# Changing a minibinder against an Rrf2 family regulator

The target is an Rrf2 family transcriptional regulator from unclassified Deltaproteobacteria.

Target sequence: MKLSSRCTYAIRAMFDIAFHGNEQPIAGREIAHREDIPQRFLEQILLQLRKAELVISRRGPAGGYLLAREADEITFFDIVDAIDGLIEMDDLPSADELDQGNEIASKQVTSLVWTDIAERIRTQMRSETLGDMVKRAEKLRVYREGAETLYYVI

Starting binder: SLSREELEDLYIYLFEEFERRHGGDKEATRRFRRYMNAFVDVFTGDFDADRLERILRAMRDFIENYR

Backbone model:
Amino acid sequence: MKLSSRCTYAIRAMFDIAFHGNEQPIAGREIAHREDIPQRFLEQILLQLRKAELVISRRGPAGGYLLAREADEITFFDIVDAIDGLIEMDDLPSADELDQGNEIASKQVTSLVWTDIAERIRTQMRSETLGDMVKRAEKLRVYREGAETLYYVI
Amino acid sequence: SLSREELEDLYIYLFEEFERRHGGDKEATRRFRRYMNAFVDVFTGDFDADRLERILRAMRDFIENYR
Repeated sequence: MKLSSRCTYAIRAMFDIAFHGNEQPIAGREIAHREDIPQRFLEQILLQLRKAELVISRRGPAGGYLLAREADEITFFDIVDAIDGLIEMDDLPSADELDQGNEIASKQVTSLVWTDIAERIRTQMRSETLGDMVKRAEKLRVYREGAETLYYVI
Repeated sequence: SLSREELEDLYIYLFEEFERRHGGDKEATRRFRRYMNAFVDVFTGDFDADRLERILRAMRDFIENYR
């Protein structure tokens, strides 16, 4: 399973704002440059993230983008749903709908298995926050800096 | 074939046109996102101007014919 490039760019943009923001707006050009995202695609993506209320924008020369709420309150699901909407499970049957049908047993079982898998995926995506991603990145940075220091002293 | 810049310009224009005509329609948006994903994947991956033009024509046709 592979996320779309737009979705990947959105996740990277959100991470960039959270990791580098330090409560100040980050210009879209800085995000695009640092994350290697084509500028105009990033502008479209940021518009979608703003419409989903995941970022806010500030105008002016010191303007840019901020998270709309705390990084710990923004889930991986929120970001993917804002861009793709494919994780919304409106098209999957509910348990009640499966019980009402005169479907053959194999279709009912297959639908129940798929529904269970889809729900587990959504639950996992909702459990991972942007704040968790930032913490993982910080731990990696500290590890690499420590290893690099050892390299130069041996 | 259109240039990389012309392809990008038309893509952004079509997105804006979609938003004006159908932006409030959840089903239209769900379907239109598939075209947007395909375009950006090809544009930033194995670039192919002819394939991108076909995707853009599909996007325009969806905007004009949806409902």

All structures and binding effects here are predicted by computer, not measured.

## Round 1: lysine in place of Arg30

Q: Arg30, on the binder's second helix, forms a salt bridge with target Asp91. Can lysine stand in?

A: Computed binding stays about level, so the starting design remains the incumbent. Lysine makes no steady target contact, suggesting the bridge contributes little.

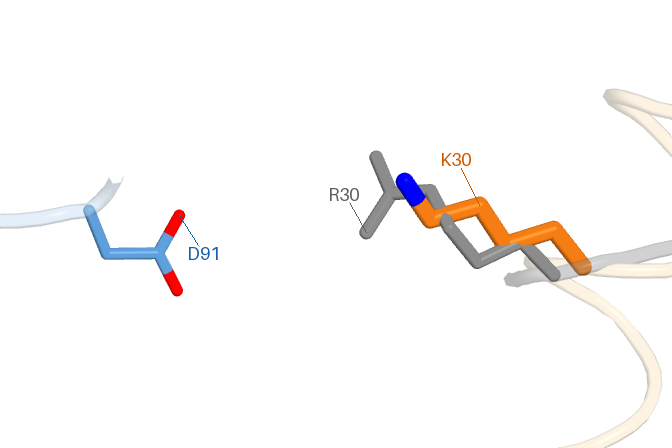
Lysine in place of Arg30 near Asp91, with the old side chain gray, the new one orange and target residues blue. Dashes in these pictures mark polar contacts in a single prediction; some don't hold up in repeat predictions, and the text doesn't count them.

## Round 2: histidine in place of Arg30

Q: What if the same bridging arginine becomes a mostly neutral histidine?

A: The variant ties in silico and is not kept. Histidine only grazes target Asp84, while binder Glu8 gains contact with target Phe41. The bridge again looks dispensable.

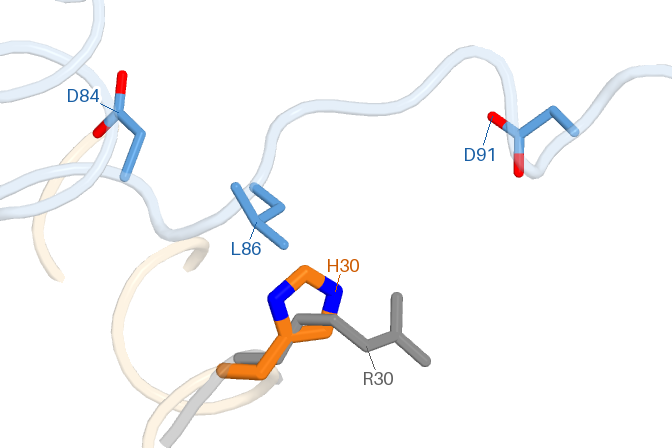
Histidine in place of Arg30, with target Asp84, Leu86 and Asp91.

## Round 3: aspartate in place of Ile12

Q: Ile12, on the binder's first helix, rests against target Arg40. How does an acid fare there?

A: Computed binding hardly moves, and the incumbent stays. Aspartate pairs with Arg40 and hydrogen-bonds to target Gln44, perhaps just offsetting the lost nonpolar contact.

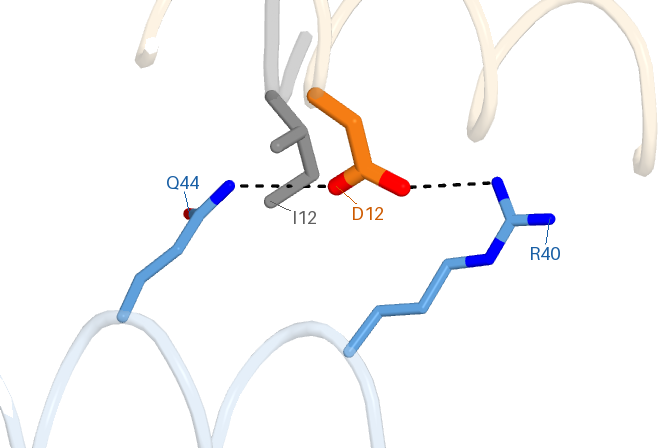
Aspartate in place of Ile12, with target Arg40 and Gln44.

## Round 4: lysine in place of Phe39

Q: Phe39, on the binder's second helix, only brushes target Phe41. What does lysine do here?

A: It underperforms in silico and is dropped. No reliable bound arrangement emerges. So light a contact hardly explains this, though the ring may support the binder's own fold.

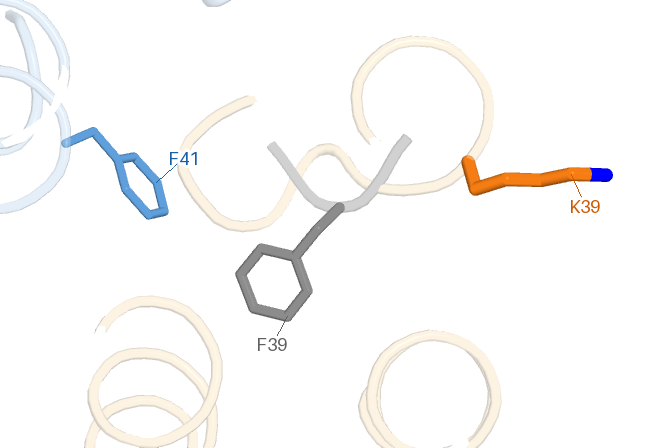
Lysine in place of Phe39, overlaid on the earlier pose, with target Phe41.

## Round 5: tyrosine in place of Thr29, glutamine in place of Arg34, valine in place of Thr44

Q: On the binder's second helix, Thr29 and Arg34 have no steady target partner, while Thr44 touches target Tyr9 and Phe41. What follows from changing all three?

A: Computed binding goes up sharply, and all three changes enter the new incumbent. Tyr29 lies against target Gln48 and hydrogen-bonds to the backbone of Ala82 and Ile83. Gln34 makes no steady contact, and Val44 retains Phe41. Tyrosine's reach is a plausible cause, but this round cannot apportion credit.

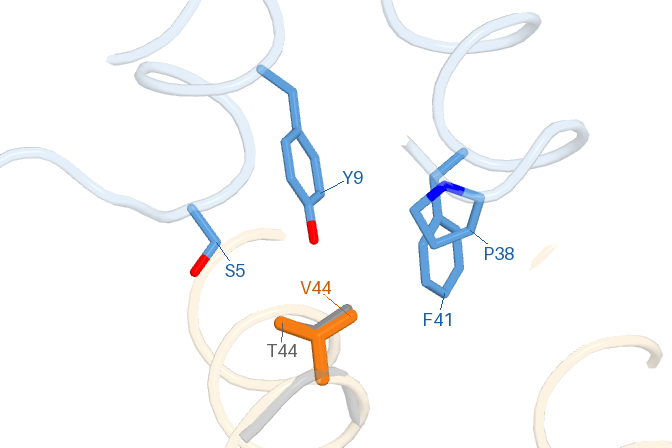
Valine in place of Thr44, with target Ser5, Tyr9, Pro38 and Phe41.

## Round 6: phenylalanine in place of Ile12

Q: Binder Ile12 leans on target Arg40. How does an aromatic ring compare?

A: Phenylalanine outperforms it in silico and is carried forward. The ring spans target Arg40, Phe41 and Gln44, and binder Met36 also reaches Gln44. That coverage seems to outweigh losses elsewhere: binder Phe39 and Val44 leave Phe41, and Tyr29 loses its bond to target Ile83.

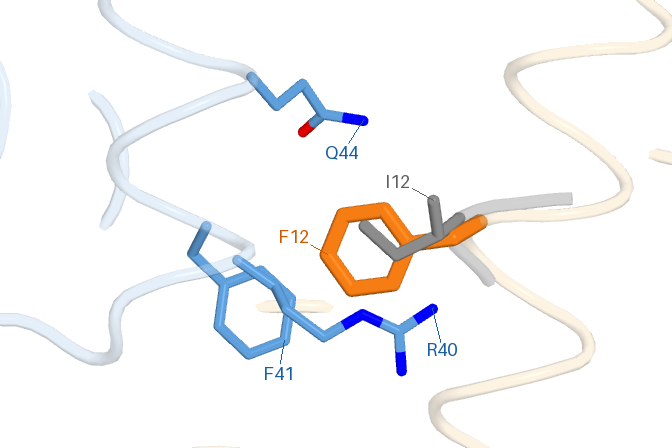
Phenylalanine in place of Ile12, with target Arg40, Phe41 and Gln44.

## Round 7: serine in place of Tyr29

Q: Binder Tyr29 lies against target Gln48, hydrogen-bonding to it and to the Ala82 backbone. What happens with serine's smaller hydroxyl-bearing side chain?

A: Computed binding goes down, so tyrosine stays. Serine holds no steady contact, and binder Arg33 loses a bond to the backbone of target Asp81. This position apparently needs the ring's reach and surface.

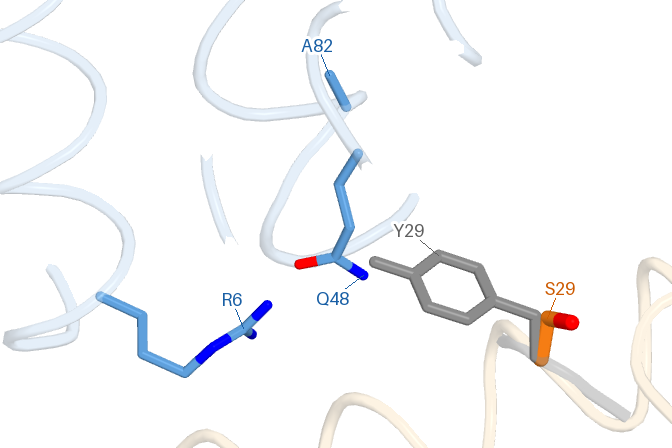
Serine in place of Tyr29, with target Arg6, Gln48 and Ala82.

## Round 8: leucine in place of Tyr11

Q: Tyr11, on the binder's first helix, nestles against target Phe41 and Gln44 and hydrogen-bonds to the latter. Can leucine do the job?

A: The variant underperforms badly in silico and is discarded. The prediction settles on no convincing complex. Leucine lacks both ring and hydroxyl, and either could matter.

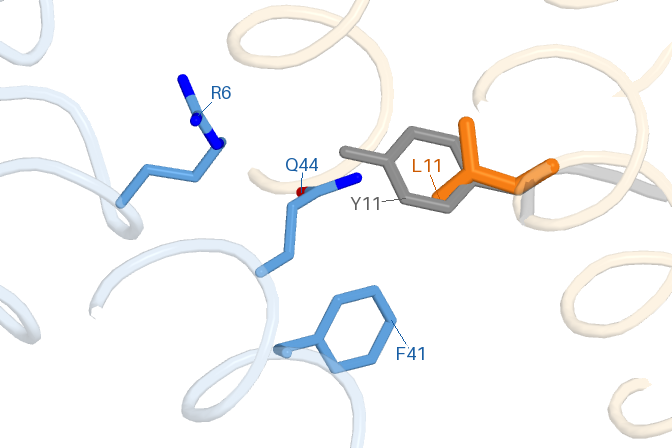
Leucine in place of Tyr11, overlaid on the earlier pose, with target Arg6, Phe41 and Gln44.

## Round 9: glutamate in place of Asp9, glutamate in place of Asp41, arginine in place of Val44

Q: Binder Asp9 pairs with target Arg40, Asp41 touches target Ser4 and hydrogen-bonds to Ser5, and Val44 skims target Ser5 and Tyr9. What do longer side chains bring?

A: A steep fall in computed binding leaves the incumbent standing. The glutamates preserve the bridge and hydrogen bonds, and Arg44 bonds to Ser5 and Tyr9. However, binder Glu8 loses its bridge to target Arg40, and Met36 leaves target Gln44. Crowding near Ser5 may shift the binder, though no change is isolated.

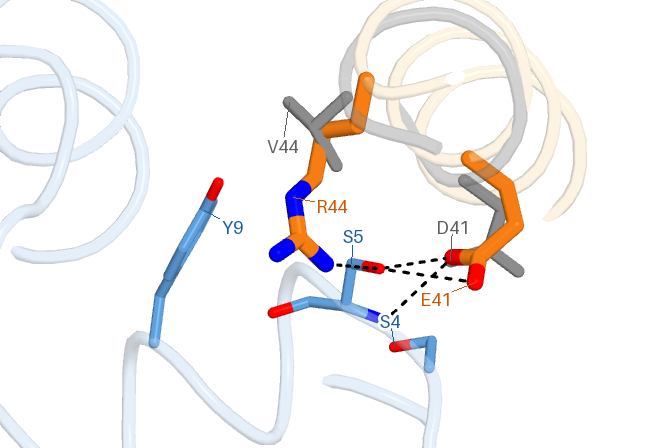
Glutamate in place of Asp41 and arginine in place of Val44, with target Ser4, Ser5 and Tyr9.

## Round 10: alanine in place of Arg33

Q: Arg33, on the binder's second helix, touches target Asp84 and hydrogen-bonds to the Asp81 backbone. What does trimming it to alanine do?

A: Computed binding goes up, making this the incumbent. Alanine still touches Asp84. Binder Tyr29 gives up its bond to target Ala82, but bonds to Arg6 and the Ile83 backbone and settles against Ile83. Removing bulk one turn away probably lets the tyrosine seat better.

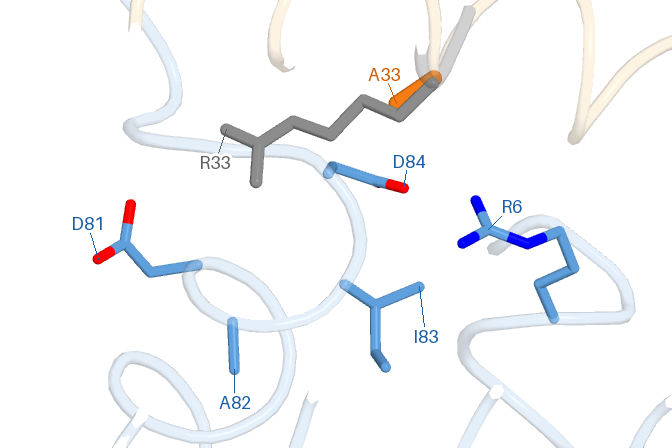
Alanine in place of Arg33, with target Arg6, Asp81, Ala82, Ile83 and Asp84.

## Round 11: glutamine in place of Ala33, glutamine in place of Val40, methionine in place of Val44

Q: Along the binder's second helix, Ala33 meets target Asp84, Val40 sits against Arg6 and Phe41, and Val44 grazes Ser5, Tyr9 and Pro38. How does enlarging all three play out?

A: The trio heavily underperforms in silico and is rejected. Gln33 bonds to target Gln48 and the Ile83 backbone, Gln40 adds Tyr9, and Met44 presses on Pro38 and Phe41. Meanwhile, binder Tyr29 loses its bonds to Arg6 and Ile83. Its displacement may contribute, but the blame cannot be divided.

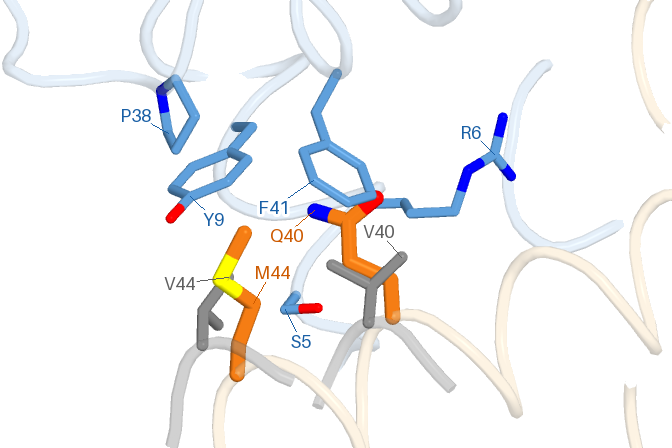
Glutamine in place of Val40 and methionine in place of Val44, with target Ser5, Arg6, Tyr9, Pro38 and Phe41.

## Round 12: glutamate in place of Asp9

Q: Asp9, on the binder's first helix, pairs with target Arg40. What does lengthening this acid alone do?

A: Computed binding is essentially unchanged, and aspartate stays. The bridge survives, though binder Glu8 packs less against Arg40. Round 9's fall therefore probably involved its other changes.

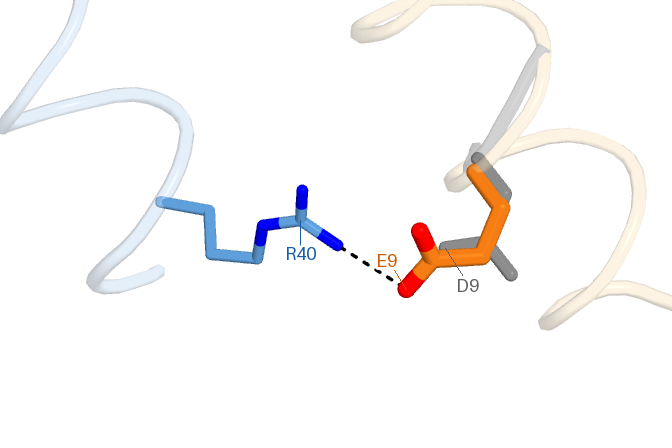
Glutamate in place of Asp9, with target Arg40.

## Round 13: tyrosine in place of Phe12, histidine in place of Phe15, tyrosine in place of Val40

Q: Binder Phe12 covers target Arg40, Phe41 and Gln44, Phe15 meets Gln44 and Leu47, and Val40 contacts Arg6 and Phe41. How do more polar rings suit these sites?

A: Computed binding drops steeply, and none is kept. With no dependable model of the complex, buried polar groups and crowding at position 40 are only guesses at the cause.

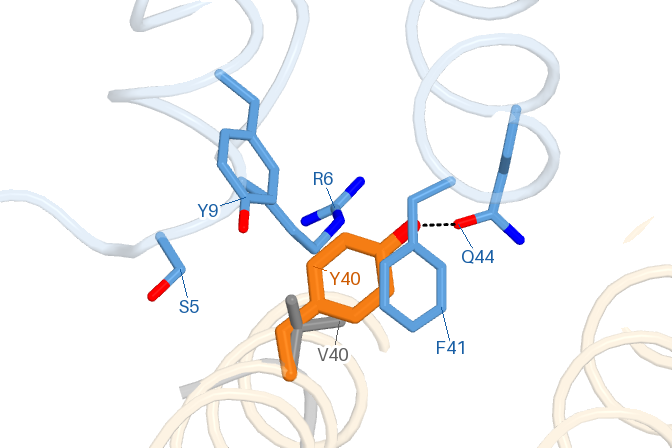
Tyrosine in place of Val40, with target Ser5, Arg6, Tyr9, Phe41 and Gln44.

## Round 14: tyrosine in place of Met36

Q: Met36, on the binder's second helix, lies against target Arg6. What comes of putting a ring there?

A: Tyrosine underperforms by a wide margin in silico, so methionine remains. The ring still touches Arg6, but binder Tyr29 loses its bond to that arginine, and Phe15 leaves target Leu47. A bulky, rigid side chain may pry its neighbours out of place.

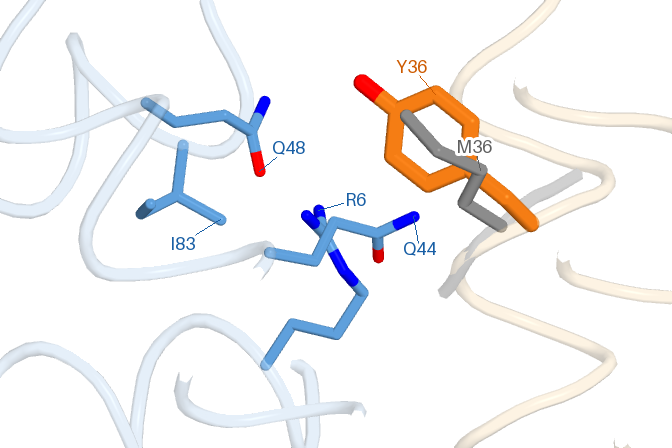
Tyrosine in place of Met36, with target Arg6, Gln44, Gln48 and Ile83.

## Round 15: leucine in place of Phe12

Q: Binder Phe12 spans target Arg40, Phe41 and Gln44. How does aliphatic leucine compare?

A: Down goes computed binding, and the incumbent holds. Leucine reaches only Arg40, as isoleucine did, and binder Glu8 loses its salt bridge. Other binder residues pick up Phe41, apparently without making up for the ring.

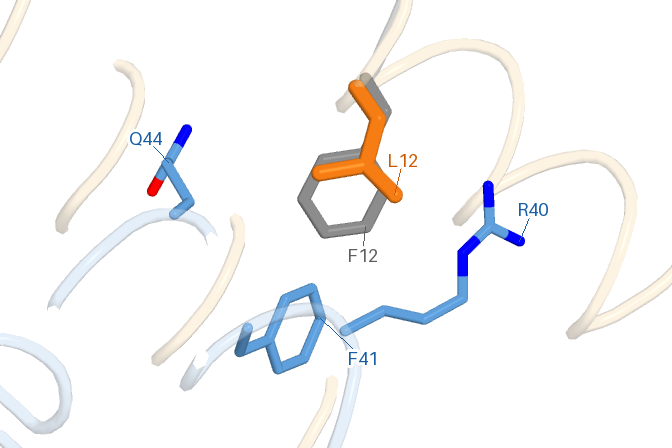
Leucine in place of Phe12, with target Arg40, Phe41 and Gln44.

## Round 16: methionine in place of Glu8, isoleucine in place of Phe15, leucine in place of Val44

Q: Binder Glu8 pairs with target Arg40, Phe15 rests on Gln44 and Leu47, and Val44 lightly contacts Ser5, Tyr9 and Pro38. What do these nonpolar replacements yield?

A: They greatly underperform in silico and are set aside. No trustworthy placement is found. The lost charge, the lost ring or the added bulk could each contribute.

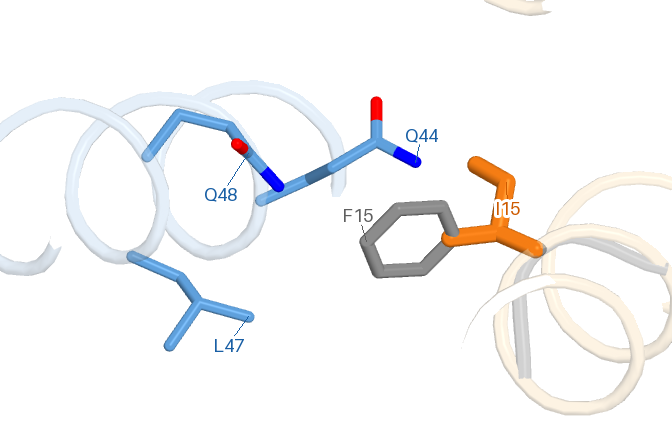
Isoleucine in place of Phe15, overlaid on the earlier pose, with target Gln44, Leu47 and Gln48.

## What this target wants

The best design is round 10's, carrying Phe12, Tyr29, Ala33, Gln34 and Val44. It far outperforms the start in silico, with a confidently predicted interface.

Final binder: SLSREELEDLYFYLFEEFERRHGGDKEAYRRFAQYMNAFVDVFVGDFDADRLERILRAMRDFIENYR

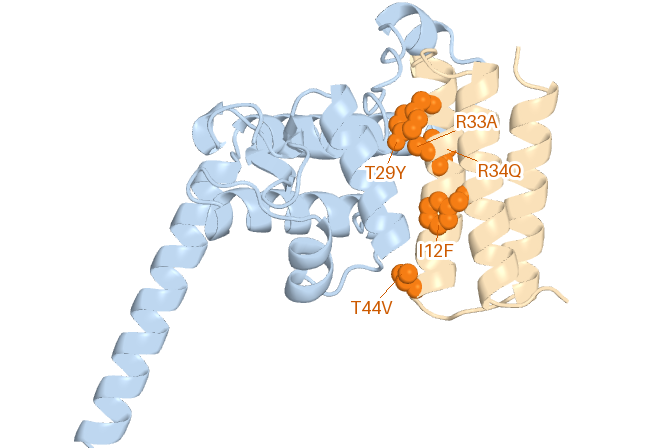
The final complex, with the target pale blue, the binder pale orange and changed side chains as orange spheres.

The predictions favor aromatic side chains at binder positions 11 and 12, tyrosine and phenylalanine respectively, covering target Phe41 and Gln44. They also favor tyrosine at 29, reaching target Arg6, Gln48 and Ile83, with a small alanine at 33. Flexible Met36 against target Arg6 and Phe39 are worth retaining.

The modelled interface also relies on binder Phe15 against target Leu47, Val40 and Phe43 against Phe41, Glu8 and Asp9 pairing with Arg40, and Glu19 with Lys51. Binder Asn37 and Asp41 hydrogen-bond around target Ser4 to Arg6. Of these, only Asp9 is changed alone, and it tolerates glutamate. Binder position 30 also looks permissive.

The predictions argue against leucine at binder position 11 or 12, serine at 29, tyrosine at 36 and lysine at 39. Larger residues at 40 or 44 and replacements for Phe15 deserve caution, though they appear only in combinations. Extra contacts alone do not raise computed binding, and several variants that gain them lose established ones nearby.